User: The target is a bacterial CMP/dCMP-type deaminase domain-containing protein.

Target sequence: MDEIQQYTALISEIIKKQSVILGPEIAILKARSVNGLMVDNDGKVTGVGNNPKETLQSLVDQYVELSGQIVKNALGSIFAKYPNITINK

Starting antibody Fv, numbered sequentially along each chain: VH: EVQLVESGGGLVQPGGSLRLSCAASGFTFSPFEMNWVRQAPGKGLEWVGQIFSSGFLYTTHYAESVKGRFTISRDDSKNSLYLQMNSLKTEDTAVYYCARLGGLIEGEEEYWGQGTTVTVSS VL: DIVMTQTPLSLSVTPGQPASISCKSSQSLLFRGRVTFLNWVLQKPGQSPQRLIYEVSNRDSGVPDRFSGSGSGTDFTLKISRVEAEDVGVYYCMQLENLYTFGQGTKLEIK

Co-folded model of the target and the binder:
């Protein structure tokens, strides 16, 4: 799986998990506010932009702003599947 | 098989220091927040603190009872969690558990170690 | 700070009889009308704690169906329909909405 495919899959899983916590409408609305991130009405990721790491970081930041520590706790199992991808500053 | 193994407990005098370690195996350690939970003799469980992954800048939080005295750290290259305990008090006497606390959703597994005993007395 | 209050603190039950444990939180654990940040943990004698139920009512893997959780908002209940000898231990409710807080625990014993 190439790098763009890994970021796309990771971001898709994050949106799906946040849809459980926040509801699909709010989760998709927040995802669509992220520059470079393309999400259809079903929550499917159709594009991650030219800087997928920045896109991922911005998405996590949007969900953390909305839900706080609860979002951080929910993401560990997802990131475990993608060991080469981190969200560091 | 998932394992969390605590070590470093012992007898220490009030005002002393002690460093606990927790070795993790059987799961990918680095992406998970990790926790310390303690249990005083004959008492219930008390959450002590947590440390997030590098993706959240290793942010830590502490129970008010230990804030300023205890420091949680981790070394992801060694799959290890640590608790540095300073200015120990008799009320810190407890079994200390390392834990990956679960969440609210299917697939968010919860694991506890067997605990290590800290006794603070003169 | 969220305070978790359990009642009773001790419970002695004849085998085969039901048991019920109450847990109350000082503020609602329901987030945005969707998820409730309440788990139950069991510590059997001489063992480490282990999660029993996640998000109010979902049994963890290997937990018998005689255990059921219910409740909403601030009021939660764990029920055991027919207590067995292996059910002895201390039961804790735990909130995870803001950090983590355990209730005081309910010790279940067999008469």
């Amino acid at each position: 799986m190439d790098e763009i495919q890994q970021y796309t899959a990771l971001i898709s899983e994050i949106i799906k998990k946040q849809s459980v916590i926040l509801g699909p409408e709010i989760a998709i609305l927040k995802a669509r506010s992220v520059n470079g991130l393309m999400v259809d009405n079903d929550g499917k990721v159709t594009g991650v932009g030219n800087n997928p790491k920045e896109t991922l970081q911005s998405l996590v930041d949007q969900y953390v702003e909305l839900s706080g520590q609860i979002v951080k706790n929910a993401l560990g199992s997802i990131f475990a599947k993608y060991p080469n991808i981190t969200i560091n500053k | 098989e998932v394992q969390l193994v605590e070590s470093g407990g012992g007898l220490v005098q009030p005002g002393g220091s002690l460093r606990l370690s927790c070795a993790a195996s059987g799961f990918t350690f680095s992406p998970f927040e990790m926790n310390w939970v303690r249990q005083a003799p004959g008492k219930g469980l008390e959450w002590v603190g947590q440390i997030f992954s590098s993706g959240f800048l290793y942010t830590t939080h502490y129970a008010e009872s230990v804030k300023g005295r205890f420091t949680i750290s981790r070394d992801d290259s060694k799959n290890s969690l640590y608790l540095q305990m300073n200015s120990l008090k008799t009320e810190d006497t407890a079994v200390y558990y390392c834990a990956r606390l679960g969440g609210l959703i299917e697939g968010e597994e919860e694991y506890w170690g067997q605990g290590t005993t800290v006794t603070v007395s003169s | 700070d969220i305070v978790m209050t359990q009642t009773p603190l001790s419970l002695s039950v004849t085998p085969g009889q039901p048991a019920s444990i109450s847990c109350k939180s000082s503020q609602s654990l329901l987030f945005r009308g969707r998820v409730t940040f309440l788990n139950w943990v069991l510590q059997k004698p001489g063992q480490s704690p282990q999660r029993l139920i996640y998000e109010v009512s979902n049994r963890d893997s290997g937990v018998p169906d005689r255990f059921s959780g219910s409740g909403s908002g601030t009021d939660f209940t764990l029920k055991i329909s027919r207590v067995e000898a292996e059910d002895v231990g201390v039961y804790y409710c735990m909130q995870l909405e803001n950090l983590y807080t355990f209730g005081q625990g309910t010790k279940l014993e067999i008469k």

All structures and outcomes discussed here come from computed predictions, not from measurements.

What does heavy G107E do to the starting design?

Expert: It is predicted to boost binding, so this design becomes the reference. In CDR-H3, heavy Gly107 only grazes target Ser77, and the glutamate does the same. Nearby, heavy Ile105 stops packing against target Lys17. The swap adds a negative charge and restricts a flexible backbone, but the contacts do not explain the gain.

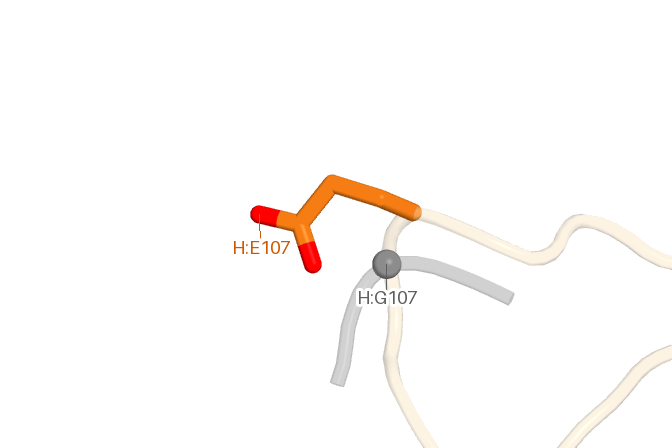
Heavy G107E is shown with the old residue in gray and the new one in orange; target residues, blue in close-ups, are too distant to be drawn here. Throughout, dashed lines are the polar contacts of just the one model drawn; the text goes by what most predictions agree on, which may be fewer bonds.

User: What about light F37M?

Expert: Computed binding goes down, and the reference stays. Light Phe37 in CDR-L1 rests against target Ile70, and methionine keeps that contact. Light Phe31 also gains packing with target Ser67, while light Arg32 packs against target Leu66 and hydrogen-bonds to its backbone. These additions do not compensate, perhaps because a flat, rigid ring fits against Ile70 better than a flexible chain.

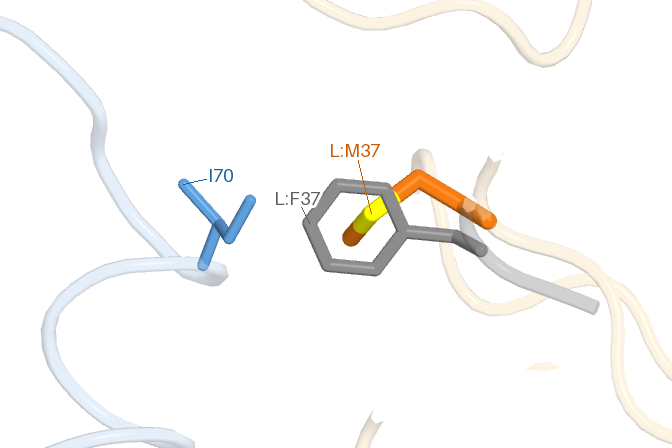
Light F37M is shown beside target Ile70.

User: How does light R32L fare?

Expert: It is predicted to diminish binding sharply. In the reference, light Arg32 of CDR-L1 lies against target Leu22. The leucine design cannot be placed reliably on the target, so its contacts are unknown. Leucine might seem a natural partner for another leucine, but this position may depend on arginine's longer reach or its charged, water-friendly tip.

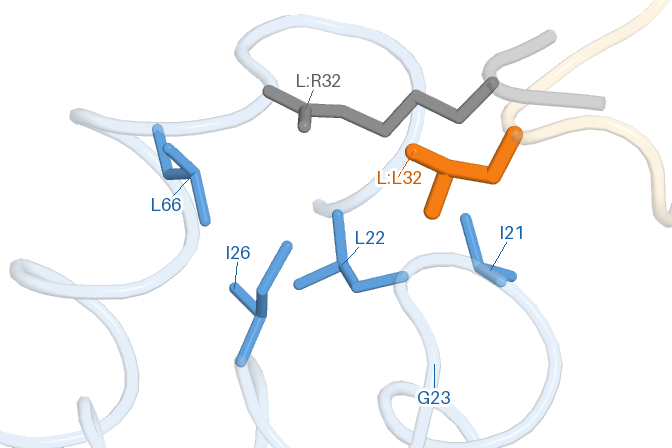
Light R32L is overlaid on the reference pose, with target Ile21, Leu22, Gly23, Ile26 and Leu66.

User: And light L96K?

Expert: Computed binding falls steeply. Light Leu96 in CDR-L3 makes only glancing contact with target Asn73, and with lysine there is no dependable model of the complex. So faint a contact does not explain the loss. One possibility is that a full positive charge is poorly accommodated among the antibody's own loops.

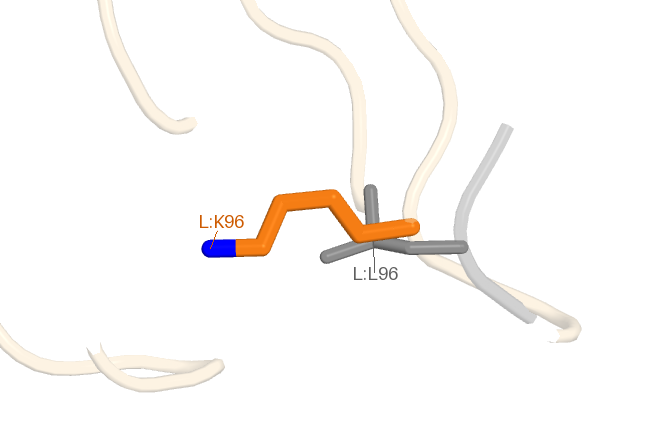
Light L96K is shown with no target residue near enough to draw.

User: What happens with heavy F52K?

Expert: This swap is predicted to diminish binding greatly. Heavy Phe52 in CDR-H2 packs against target Gln69 and Lys72, whereas the position of the lysine design is uncertain. Both target residues have polar tips, but their hydrocarbon stems offer a surface for an aromatic ring. Lysine probably gives up that packing while bringing a like charge near target Lys72.

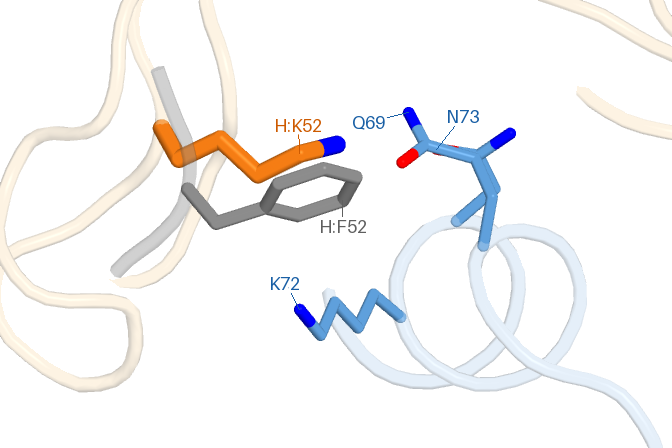
Heavy F52K is shown with target Gln69, Lys72 and Asn73.

User: How does heavy P31M compare with the reference?

Expert: Computed binding goes far down. Heavy Pro31 in CDR-H1 sits against Phe79 and Ala80 on a target helix, and the methionine design gives no trustworthy contacts to compare. Proline is compact and constrains the backbone, so a long, flexible replacement may disturb both the fit and the loop's shape.

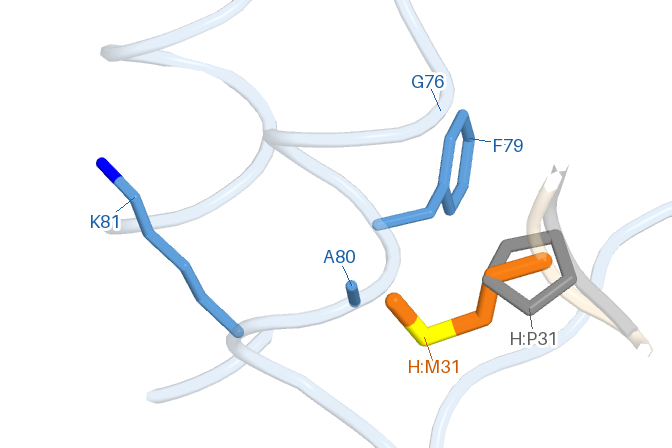
Heavy P31M is overlaid on the reference pose, with target Gly76, Phe79, Ala80 and Lys81.

User: What about heavy P31I at the same position?

Expert: It too is predicted to diminish binding by a wide margin. The proline's packing against target Phe79 and Ala80 gives way to a complex too uncertain to interpret. Isoleucine is shorter and stiffer than methionine, which suggests that side-chain flexibility is not the whole problem. Neither residue has proline's ring tying it to the backbone.

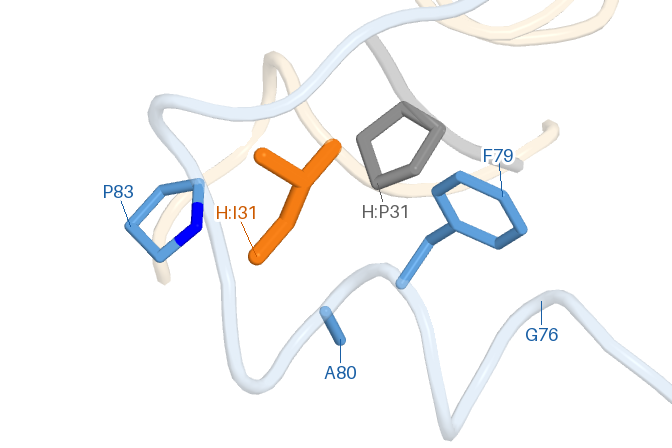
Heavy P31I is shown with target Gly76, Phe79, Ala80 and Pro83.

User: What does light F37Y do?

Expert: Computed binding drops heavily. Light Phe37 contacts target Ile70, while the tyrosine design has no reliable placement. Tyrosine adds only a hydroxyl, so the site may lack either room or a hydrogen-bonding partner for it. Together with the methionine result, this points to a preference for an unsubstituted, nonpolar ring.

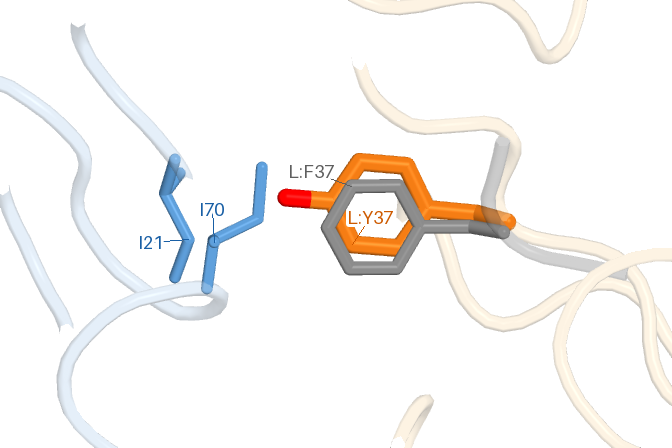
Light F37Y is overlaid on the reference pose, with target Ile21 and Ile70.

User: And heavy P31F?

Expert: Computed binding goes down sharply. An aromatic ring could in principle pair with target Phe79, which the proline touches along with Ala80, but no convincing bound arrangement emerges. Three hydrophobic replacements of different shapes all fare badly, so proline's small size or backbone constraint probably matters more than added nonpolar surface.

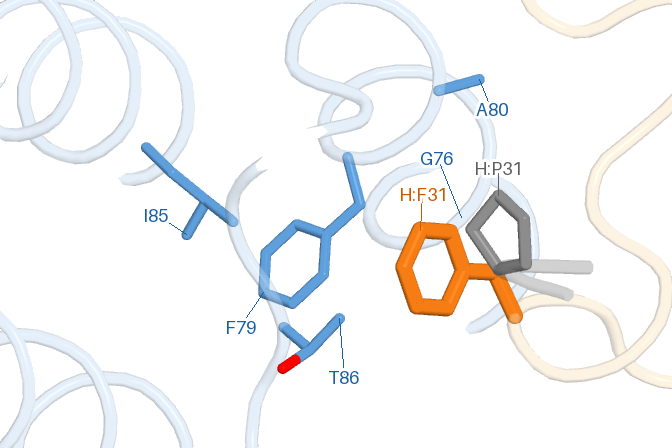
Heavy P31F is shown with target Gly76, Phe79, Ala80, Ile85 and Thr86.

User: What is the effect of heavy F32N?

Expert: It is predicted to diminish binding severely. Heavy Phe32 in CDR-H1 covers target Gly76, Ser77 and Ala80, small residues that leave room for a ring to lie close to the helix. The asparagine design's contacts cannot be assigned with confidence. A smaller, polar amide would likely cover that patch poorly.

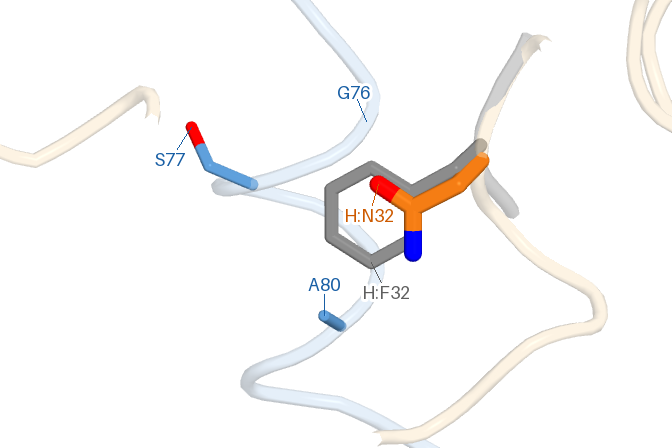
Heavy F32N is overlaid on the reference pose, with target Gly76, Ser77 and Ala80.

User: How does light L96H fare?

Expert: It is predicted to boost binding greatly, and it joins heavy G107E in the new reference. Like the leucine, light His96 only brushes target Asn73. The contact changes appear in CDR-H2 instead. The backbone of heavy Gly55 gains a hydrogen bond to target Asn88, and heavy Leu57 packs against that same residue. Heavy Phe56 picks up target Ile87 while losing Val64.

The benefit may therefore be indirect, through a shift in how the antibody sits. Histidine's compact, mostly neutral ring could suit this position better than either leucine or the long, charged lysine.

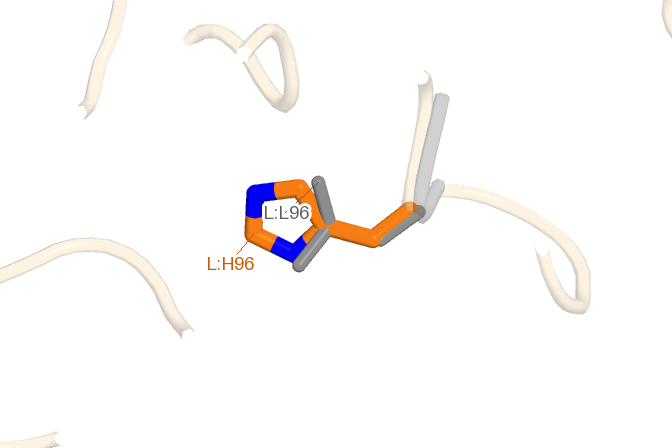
Light L96H is shown with no target residue near enough to draw.

User: What about light F31L?

Expert: Computed binding falls far below that of the new reference. Light Phe31 in CDR-L1 spans target Ile21, Leu22 and Ile70, a hydrophobic patch formed by two helical segments. How the leucine design would sit is unresolved. Leucine is still nonpolar, but it may lack the breadth to bridge all three.

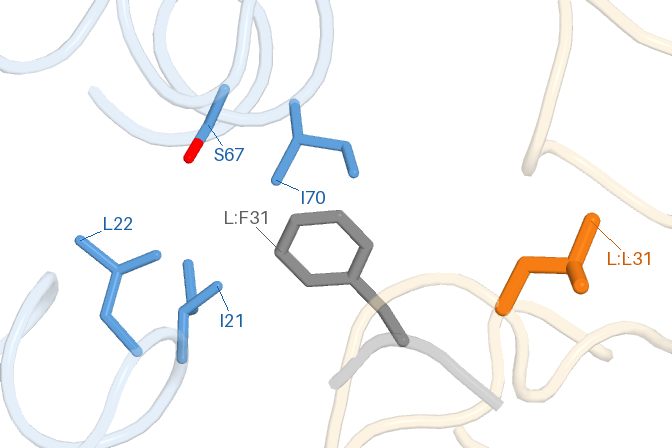
Light F31L is overlaid on the reference pose, with target Ile21, Leu22, Ser67 and Ile70.

User: What happens with heavy F32E?

Expert: The swap is predicted to diminish binding strongly. It removes the ring lying over target Gly76, Ser77 and Ala80, and leaves no credible model of the complex. None of those residues offers a positive charge to balance glutamate. As with asparagine, the likely cost is putting a polar group where a broad, nonpolar face fits.

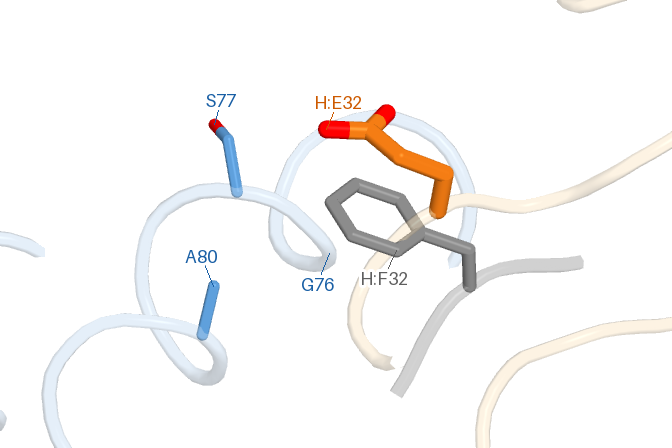
Heavy F32E is shown with target Gly76, Ser77 and Ala80.

User: And heavy I105F?

Expert: Computed binding goes up, and the swap is carried into the reference. Heavy Ile105 in CDR-H3 scarcely reaches target Lys17, whereas phenylalanine packs against Lys17, Val20 and Ile21. The larger ring plausibly covers the lysine's stem and the two hydrophobic side chains together. Other gains may contribute: heavy Glu107, introduced earlier, now forms a salt bridge with target Lys17, and heavy Phe56 contacts target Leu75.

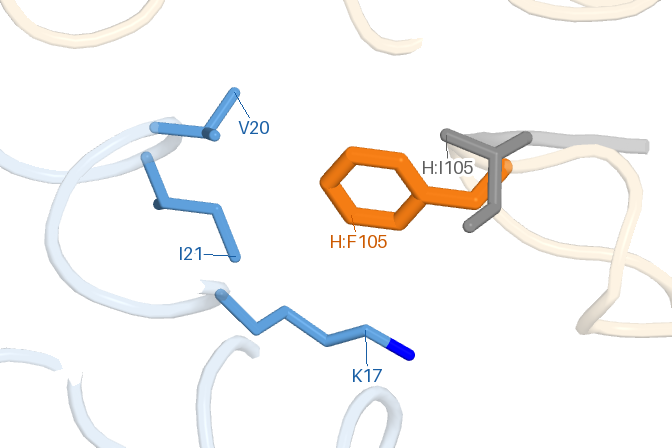
Heavy I105F is shown with target Lys17, Val20 and Ile21.

User: What does heavy F105R do?

Expert: It is predicted to diminish binding, so the reference keeps phenylalanine. The ring's packing against target Lys17, Val20 and Ile21 is lost, and heavy Arg105 places its positive charge close to that of Lys17. Repulsion and poorer hydrophobic coverage probably both play a part.

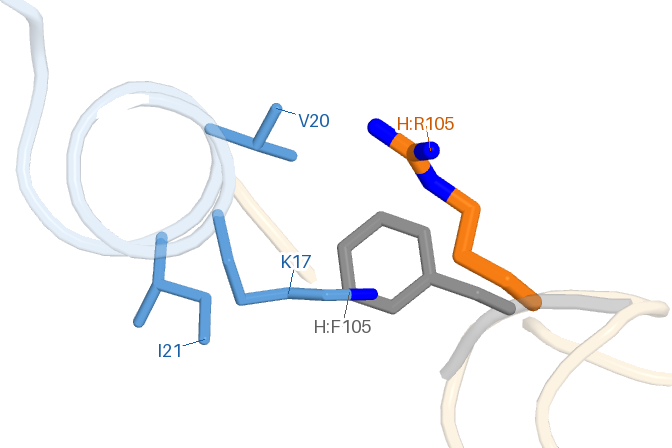
Heavy F105R is shown with target Lys17, Val20 and Ile21.

User: Which design is best overall, and what does this target want from a binder?

Expert: The best combines heavy G107E/I105F with light L96H. Its computed binding is far above that of the start, and its interface is modelled with confidence.

Its sequence: VH: EVQLVESGGGLVQPGGSLRLSCAASGFTFSPFEMNWVRQAPGKGLEWVGQIFSSGFLYTTHYAESVKGRFTISRDDSKNSLYLQMNSLKTEDTAVYYCARLGGLFEEEEEYWGQGTTVTVSS VL: DIVMTQTPLSLSVTPGQPASISCKSSQSLLFRGRVTFLNWVLQKPGQSPQRLIYEVSNRDSGVPDRFSGSGSGTDFTLKISRVEAEDVGVYYCMQHENLYTFGQGTKLEIK

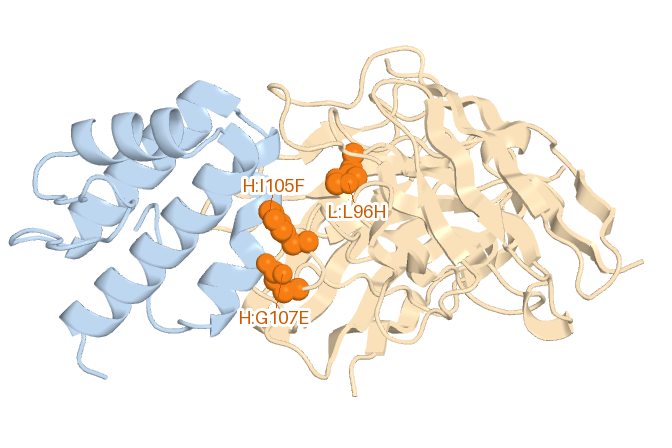
The whole final complex is shown with the target in pale blue, the antibody in pale orange and the side chains that differ from the start as orange spheres.

The predictions favor aromatic rings against the target's helices. On the heavy chain, that means Phe32 over target Gly76, Ser77 and Ala80, Phe52 against Gln69, Lys72 and Asn73, and Phe105 on Lys17, Val20 and Ile21. On the light chain, Phe31 and Phe37 share target Ile70, with Phe31 extending to Ile21 and Leu22.

They also favor compact heavy Pro31 beside target Phe79 and Ala80, long light Arg32 against target Leu22, and histidine at light position 96, apparently for indirect reasons. Negative charge suits target Lys17, which pairs with heavy Glu107 and Glu108. Heavy Gly55, Phe56 and Leu57 engage the target loop at Ile87 and Asn88, and light Arg34 hydrogen-bonds to the backbone of target Ser19 and Val20, although no swap tests these four positions or heavy Glu108.

The predictions disfavor positive charges facing target Lys17 or Lys72, lysine at light position 96, polar replacements for heavy Phe32 and larger hydrophobic residues in place of heavy Pro31. Even conservative swaps, such as leucine for light Phe31 or tyrosine for light Phe37, are predicted to diminish binding greatly, so shape appears to matter alongside hydrophobicity.